Tuning a minibinder against an SGF29 C-terminal domain-containing protein

The binder covers a broad, varied surface of its target, an SGF29 C-terminal domain-containing protein from flowering plants (Mesangiospermae). That surface includes a largely hydrophobic patch, an exposed strand edge, and a cluster of aromatic rings bordered by acidic side chains.

Target sequence: MDGRKQKRRRMKSDSDISRPSPMQSHIDACVSFKDKQVAARVTSDAKMDEWFVVKVMNFDEKTKKFEVLDEEAGDDEEGGVQKTYKLSASCIIPFPERNDPSGTQEFPAGRNVLAVYPETTALYKATVISTPRKRKSDEYLLEFDDDEEDGVLPQRTVPFHKVVPLPEWHRQ

Starting minibinder, 63 residues: QELEEFRRRLERLGLSDAQIRFYYASYIFFPGEEPGPPPPVEVDEQGLTEYERRMERALERRQ

Predicted structure:
């Protein structure tokens, strides 16, 4: 037989004064990131941070860490093993929602941002040249640092949901 | 007071409302420590970082 107890469930009375706490609501929001991509600072030193596009595999409610998968295969002997990381919330930046109602603020022209370089899974520093609103599109026009071709810095389009703030308060 | 300035700073950075809520809530509800630095940047046997390798692959695709 099942060996289970006969108790079906306990009904909470209307005298229950507890509401979902703001903290528990935030934990639930973190859990909901499962299967979404985020920008993640996976390594850092005095000269640079490395920000990659990663997939959230889980949020550990006990440690408050995101378990993320870097889907870019490595080039090791075993044919490329994808790396995983456990990161605090301070190490990730959620991308803007593609279907977010018009509550999203744009980065103005001239702002330094962090953006996914076309055809890569990495984010690099760039400067906003034109905004989606001004371009009447869903893409920024950006110039990426160190992106010179024959002494000219090309302008590249990047969807708004692949552009995140550069944490300027940490750079000198 | 300091929380209000933190929220205003996030707004000036141009974050979406969802991003602001995420960082604000994380700042308040997941205390314990300043976000520690991630592990150091590592280089491969050729002296390249993963950043450099990913950029090189993208540039080669344009060739």
């Amino acid at each position: 037989m099942d060996g289970r107890k006969q108790k079906r469930r306990r009904m909470k009375s209307d005298s229950d004064i507890s509401r979902p706490s703001p903290m528990q609501s935030h934990i639930d929001a973190c859990v909901s990131f499962k299967d979404k991509q985020v920008a993640a600072r996976v390594t850092s030193d005095a000269k640079m941070d490395e920000w990659f596009v990663v997939k959230v595999m889980n949020f550990d409610e006990k440690t408050k860490k995101f378990e993320v998968l870097d889907e870019e295969a490595g080039d090791d002997e075993e044919g490329g093993v994808q790396k995983t990381y456990k990161l605090s919330a301070s190490c990730i930046i959620p991308f803007p929602e593609r279907n977010d109602p018009s509550g999203t603020q744009e980065f103005p022209a001239g702002r330094n941002v962090l953006a996914v370089y076309p055809e890569t899974t990495a984010l690099y520093k760039a400067t906003v040249i034109s905004t989606p609103r001004k371009r009447k599109s869903d893409e920024y026009l950006l110039e990426f640092d160190d992106d010179e071709e024959d002494g000219v810095l090309p302008q590249r389009t990047v969807p708004f949901h692949k552009v995140v703030p550069l944490p300027e308060w940490h750079r000198q | 007071q300091e929380l209000e300035e933190f929220r205003r700073r996030l707004e000036r950075l141009g974050l979406s409302d969802a991003q602001i809520r995420f960082y604000y809530a994380s700042y308040i509800f997941f205390p314990g420590e300043e976000p520690g630095p991630p592990p150091p940047v590592e280089v491969d046997e050729q002296g390249l970082t993963e950043y450099e390798r990913r950029m090189e692959r993208a540039l080669e695709r344009r060739q």

The binder's first helix lies near target Pro165 and Trp169, and its second covers the patch around target His26, Phe33 and Pro94. A long loop passes the strand at target Ser44, and the third helix meets target Phe52, Tyr117 and Tyr124. All structures and effects on binding described here are computed, not measured. Each variant is built on the best design so far, called the reference, and compared with it.

Variant 1. R53N replaces binder Arg53, a third-helix residue with no lasting target contact. Introducing it is predicted to lower binding. The variant cannot be placed confidently on the target, so contacts offer no explanation. Asparagine may destabilize the helix, or the positive charge may be useful near this acidic surface.

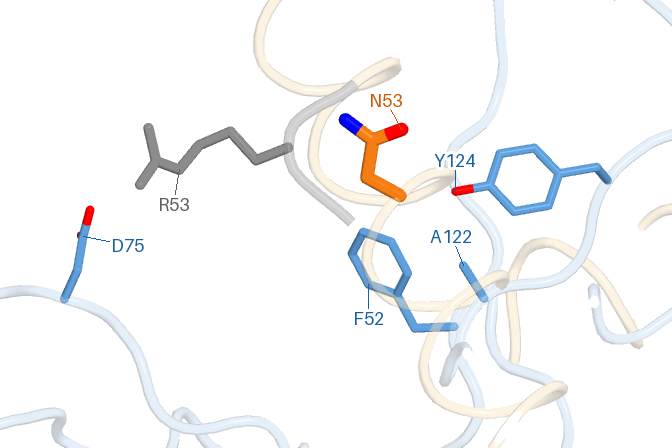
R53N overlaid on the reference pose near target Phe52, Asp75 and Tyr124, with the old side chain gray, the new one orange and target residues blue. Each close-up shows one of several predicted models, with close polar atoms joined by dashes; the description keeps to bonds found in a majority of the models.

Variant 2. Q19R changes binder Gln19, which hydrogen-bonds from the second helix to the backbone of target Pro94. Carrying it, the binder forms a weaker predicted interaction than the reference does. No reliable binding arrangement emerges. The longer, charged arginine may be unable to reproduce glutamine's close fit against the backbone.

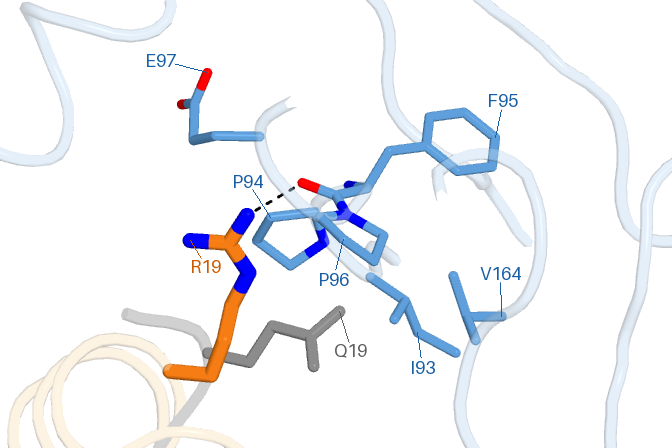
Q19R beside target Ile93, Pro94, Phe95 and Pro96.

Variant 3. D17N neutralizes binder Asp17, in the second helix, which has no regular partner on the target. With this substitution, the computed affinity falls. The binder's position becomes uncertain, and the contacts do not explain why so modest a change should matter.

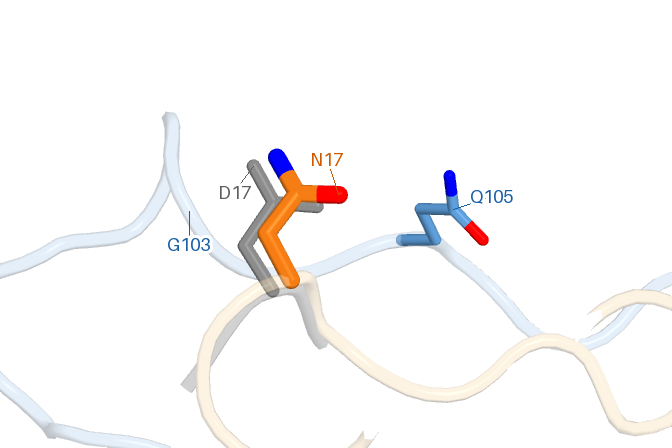
D17N near target Gly103 and Gln105.

Variant 4. P38D replaces binder Pro38, a loop residue resting against target Thr43 and Ser44. As long as it is included, the binder is expected to underperform the reference. The modelled complex is too uncertain to read. Proline may hold the loop in shape, whereas aspartate adds flexibility and a negative charge near target Asp45.

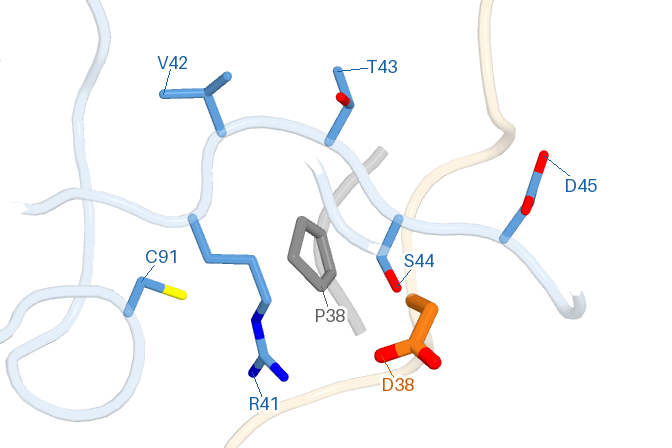
P38D overlaid on the reference pose beside target Thr43, Ser44 and Asp45.

Variant 5. L59M alters binder Leu59, in the third helix, which only grazes target Tyr117. Per the model, it probably does not alter affinity, and leucine stays. Methionine finds no persistent contact, suggesting that this position contributes little to the interface.

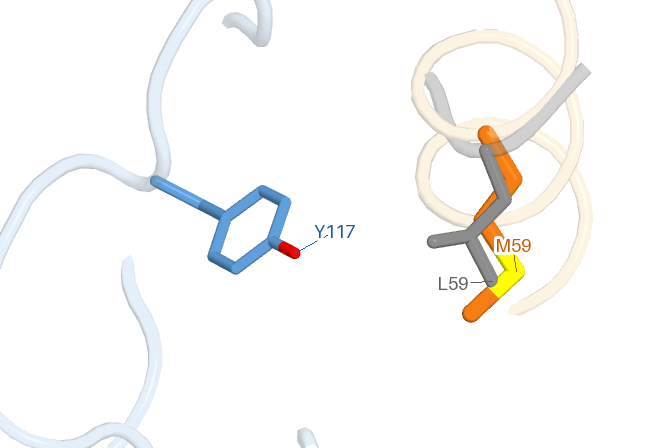
L59M near target Tyr117.

Variant 6. F30K replaces binder Phe30, a loop residue nestled among target His26, Ile27, Cys30, Phe59 and Lys64. Introducing lysine is predicted to reduce binding. The model cannot settle on a placement for this variant. The likely cost is trading a ring that fills a mostly nonpolar hollow for a charge that prefers water.

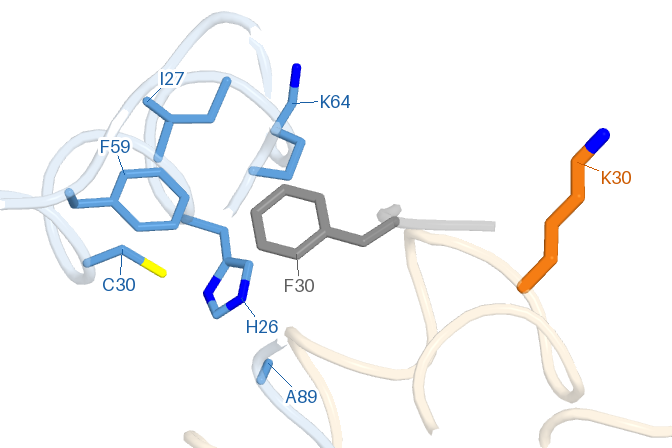
F30K overlaid on the reference pose among target His26, Ile27, Cys30, Phe59 and Lys64.

Variant 7. Y51S shrinks binder Tyr51, in the third helix, which lies against target residues including Met48, Phe52 and Tyr124 and hydrogen-bonds to the backbones of target Trp51 and Leu123. Carrying serine, the binder forms a stronger predicted interaction, and this variant becomes the reference. Ser51 keeps the backbone hydrogen bonds to target Glu50 and Tyr124 and adds a side-chain bond to that glutamate, while binder Arg54 gains contact with target Ala122. A small hydroxyl side chain may let the helix seat more comfortably than a bulky ring does.

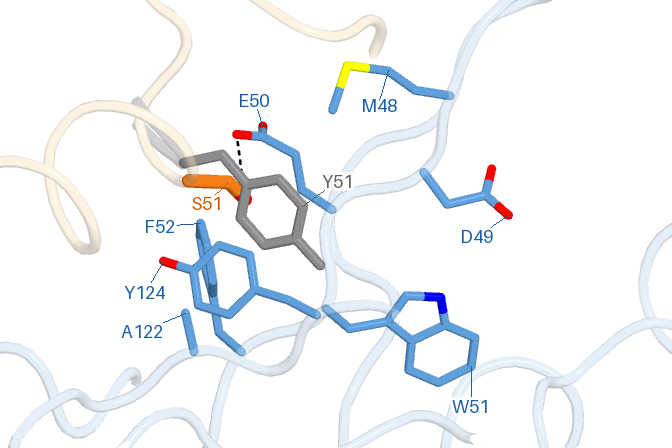
Y51S among target Met48, Glu50, Phe52 and Tyr124.

Variant 8. R57E reverses the charge of binder Arg57, which forms a salt bridge from the third helix to target Glu72. With glutamate there, the modelled affinity falls. Glu57 sits close to target Glu72 and Asp75, and binder Arg54 loses its hydrogen bond to the backbone of target Thr121. Repulsion has probably replaced attraction.

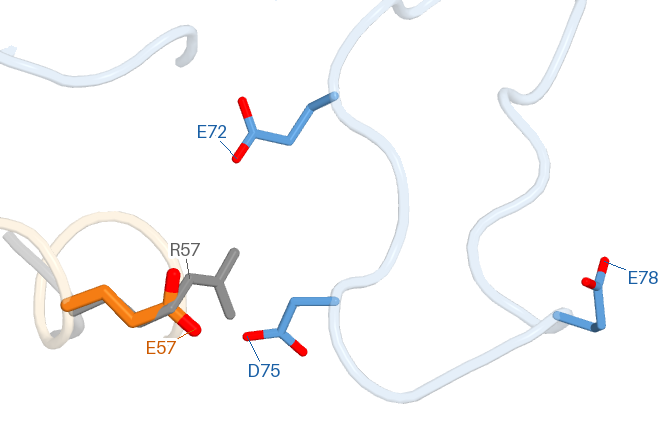
R57E near target Glu72, Asp75 and Glu78.

Variant 9. D17A and A25M arrive together in the second helix, where binder Asp17 has no stable contact and Ala25 touches target His26. With both included, the binder is expected to outbind the reference, and both are carried forward. Ala17 remains without a partner, and Met25 lies against target His26, which binder Phe22 and Phe29 cease to touch. Binder Pro35 also reaches target Lys65. Methionine may cover the histidine better, and alanine may favor the helix, but neither substitution is tested alone.

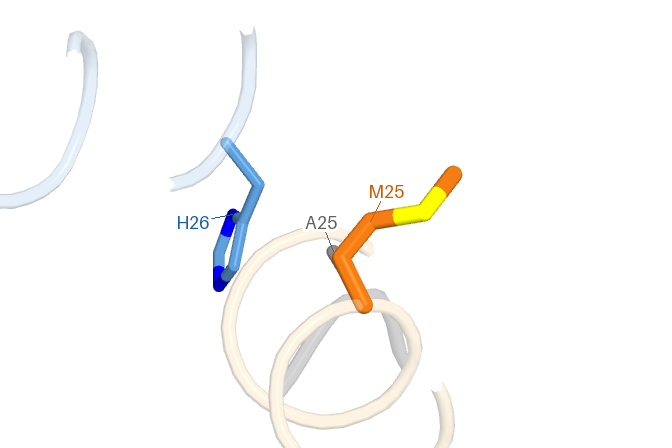
A25M beside target His26.

Variant 10. P35W enlarges binder Pro35, the loop residue now touching target Lys65. According to the model, it probably lowers affinity. Trp35 reaches target Ala89, Ser90 and Trp169, and its neighbors gain contacts, but binder Pro38 leaves target Thr43 and binder Pro39 loses its backbone hydrogen bond with target Ser44. Accommodating the ring appears to pull the loop off the strand.

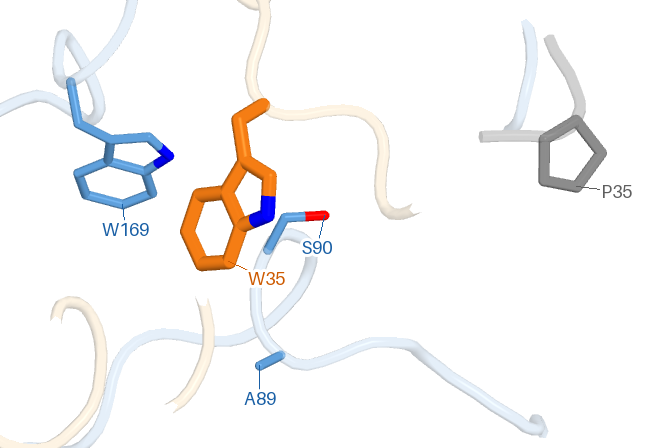
P35W near target Ala89, Ser90 and Trp169, with the reference binder overlaid on the variant's pose.

Variant 11. L13S changes binder Leu13, in the first helix, which leans on target Trp169. Introducing serine is predicted to raise binding, making this the reference. Ser13 still touches the tryptophan and recovers a backbone hydrogen bond to target Arg111 seen in the starting design. Binder Arg9 and Leu10 now engage Trp169 too, although contacts with target Ile93 and Lys65 lapse elsewhere. The smaller side chain plausibly lets more of the helix approach the tryptophan.

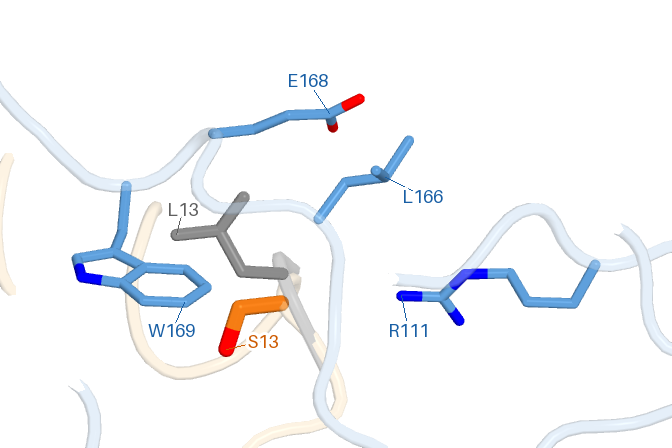
L13S near target Arg111, Glu168 and Trp169.

Variant 12. F6Y and V41H alter binder Phe6, which brushes target Trp169 from the first helix, and binder Val41, which sits in the loop against target Thr43, Ser44, Asp45, Met48 and Glu50. Carrying both, the binder has a weaker computed interaction than the reference. Tyr6 stays marginal. His41 hydrogen-bonds to target Asp45 but gives up Ser44, Met48 and Glu50. Losing valine's compact fit may be the cost, though the two effects cannot be separated.

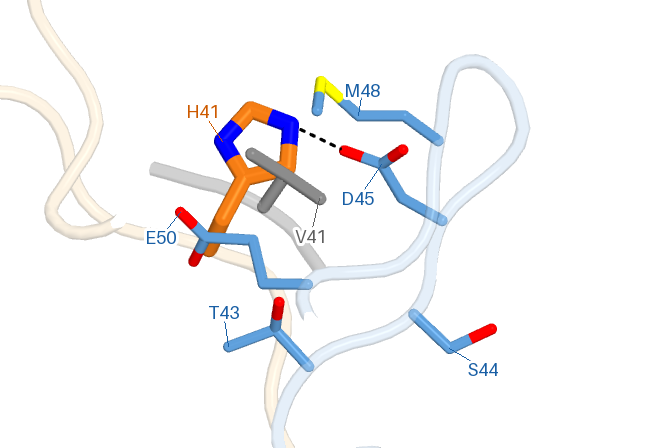
V41H beside target Thr43, Ser44, Asp45, Met48 and Glu50.

Variant 13. A58F adds a ring at binder Ala58, which touches target Glu119 from the third helix. The predicted affinity stays where it was, and alanine is retained. Phe58 spreads across target Tyr117, Glu119 and Thr120, while binder Arg61 loses its hydrogen bond to the Glu119 backbone. The changes may cancel, or both may count for little.

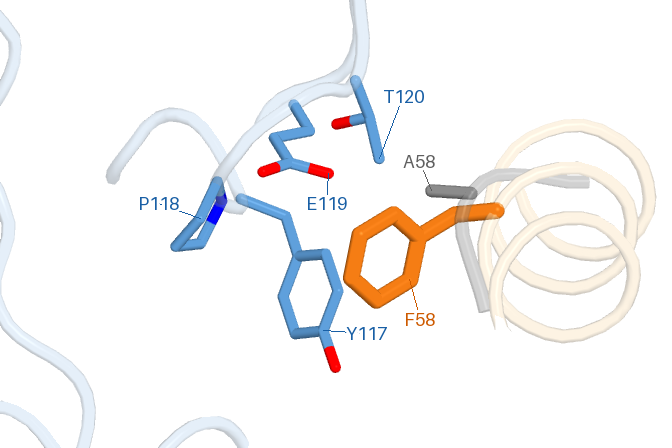
A58F beside target Tyr117, Glu119 and Thr120.

Variant 14. P39A and S51Y change binder Pro39, whose backbone pairs with target Ser44, and binder Ser51, which bonds to target Glu50 and Tyr124. As long as both are present, the binder is expected to trail the reference. Ala39 keeps its backbone bond and adds another to target Val42. Tyr51 regains broad contact, but serine's side-chain bond disappears, as does the backbone bond from binder Glu50 to target Glu50. Variant 7 points to tyrosine as a likely cause, while the effect of P39A alone is unknown.

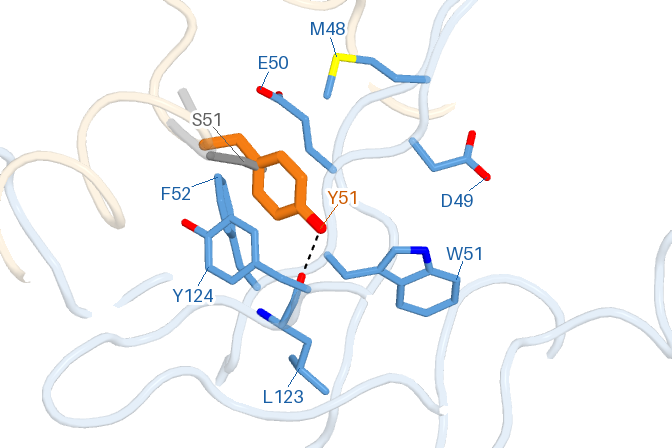
S51Y among target Met48, Glu50, Trp51, Phe52 and Tyr124.

Variant 15. E33D shortens binder Glu33, a loop residue lying against target Lys64. Per the model, it probably leaves affinity unchanged, so the reference stands. Asp33 only skims target Lys65, Ser88 and Ala89. With the charge conserved, the lost contact seems dispensable.

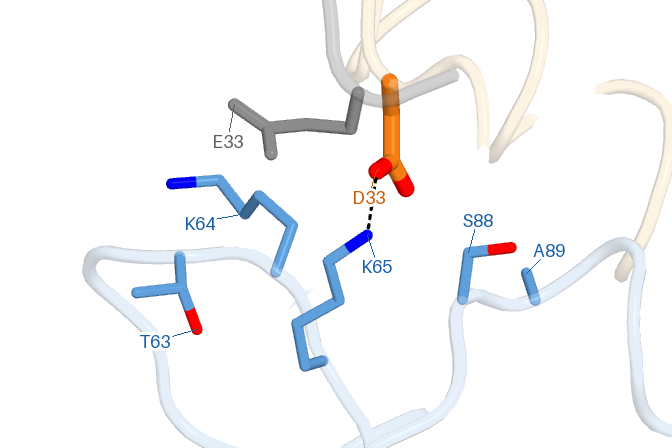
E33D near target Lys64, Lys65, Ser88 and Ala89.

Variant 16. F29N and E50I replace binder Phe29, which covers target Pro22, Met23 and His26 from the second helix, and binder Glu50, which touches target Phe52 from the third and bonds through its backbone to target Glu50. Introducing the pair is predicted to lower binding. Ile50 preserves those contacts, but Asn29 keeps only target Met23. The binder's loop also shifts, with Pro39 pairing with target Thr43 instead of Ser44. Lost aromatic packing is a plausible cause, though neither substitution is isolated.

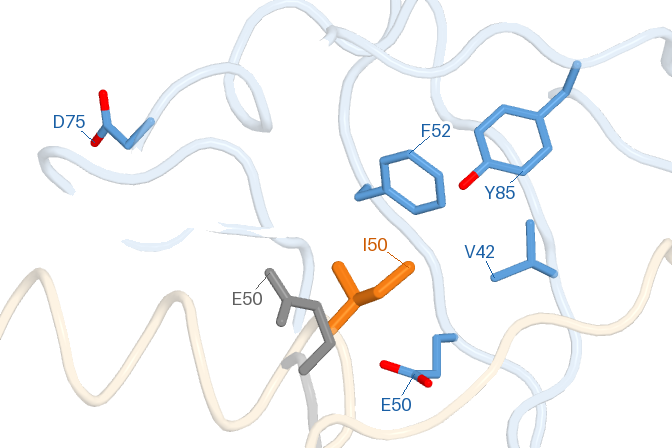
E50I near target Val42, Glu50 and Phe52.

Variant 17. Y23F removes the hydroxyl of binder Tyr23, a second-helix residue that hydrogen-bonds to the backbone of target Ile92 and touches target Trp169 and His170. Carrying it, the binder matches the reference in predicted strength, and tyrosine is kept. Phe23 loses the bond but adds packing against target Ile92, Ile93 and Pro94, which may compensate.

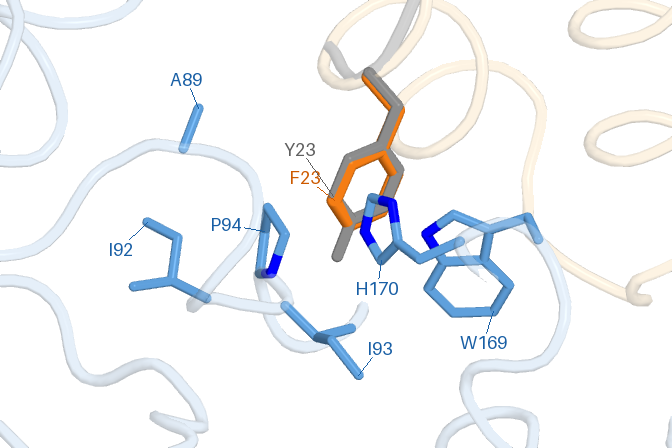
Y23F among target Ile92, Ile93, Pro94, Trp169 and His170.

Variant 18. R61H replaces binder Arg61, which hydrogen-bonds from late in the third helix to the backbone of target Glu119. With histidine, the computed affinity holds about level, and the substitution is not adopted. His61 makes no sustained contact, which suggests that the bond adds little.

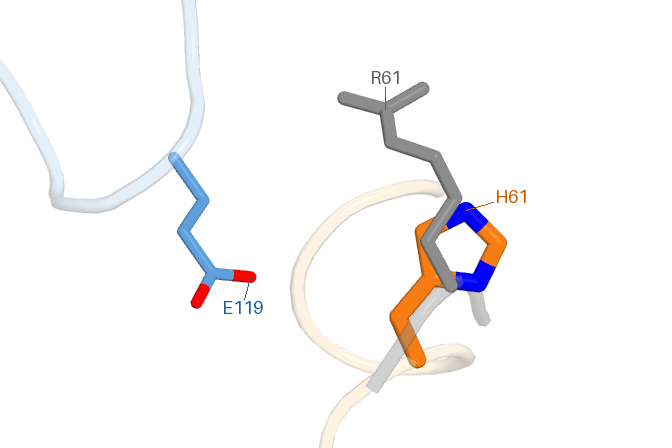
R61H near target Glu119.

The best design overall is variant 11, which carries L13S, D17A, A25M and Y51S. It is predicted to bind far better than the starting design, and its interface is modelled with confidence.

Final sequence: QELEEFRRRLERSGLSAAQIRFYYMSYIFFPGEEPGPPPPVEVDEQGLTESERRMERALERRQ

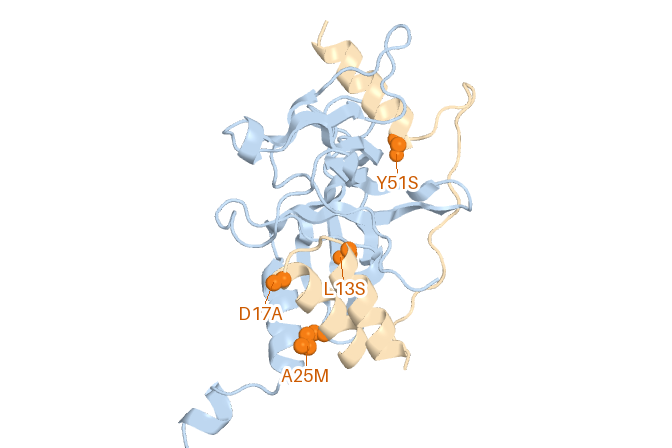
The whole final complex, with the target pale blue, the binder pale orange and the side chains that differ from the start shown as orange spheres.

On the target's hydrophobic patch, the predictions favor nonpolar side chains, most clearly binder Phe30. Binder Phe22 and Phe29 also cover it, although the former is never varied and the latter changes only in a pair. Nearby, the binder does best with Gln19 facing the target backbone and with Ala17 and Met25 together, while position 23 accepts tyrosine or phenylalanine. Along the target strand, the favored binder loop has Pro38, a backbone bond from position 39 to target Ser44, and probably a compact residue such as valine at 41.

At binder positions 13 and 51, the predictions prefer serine to the larger originals, apparently because it lets neighboring residues engage the target. Facing target Asp70 and Glu72, they favor positive charge, supplied by binder Arg54 and Arg57. Binder positions 33, 58, 59 and 61 tolerate the substitutions tried without gaining from them. The predictions argue against lysine at binder position 30, an acid at 38 or 57, arginine at 19, a bulky ring at 35, and asparagine at 17 or 53, even though those last two positions have no lasting contact with the target.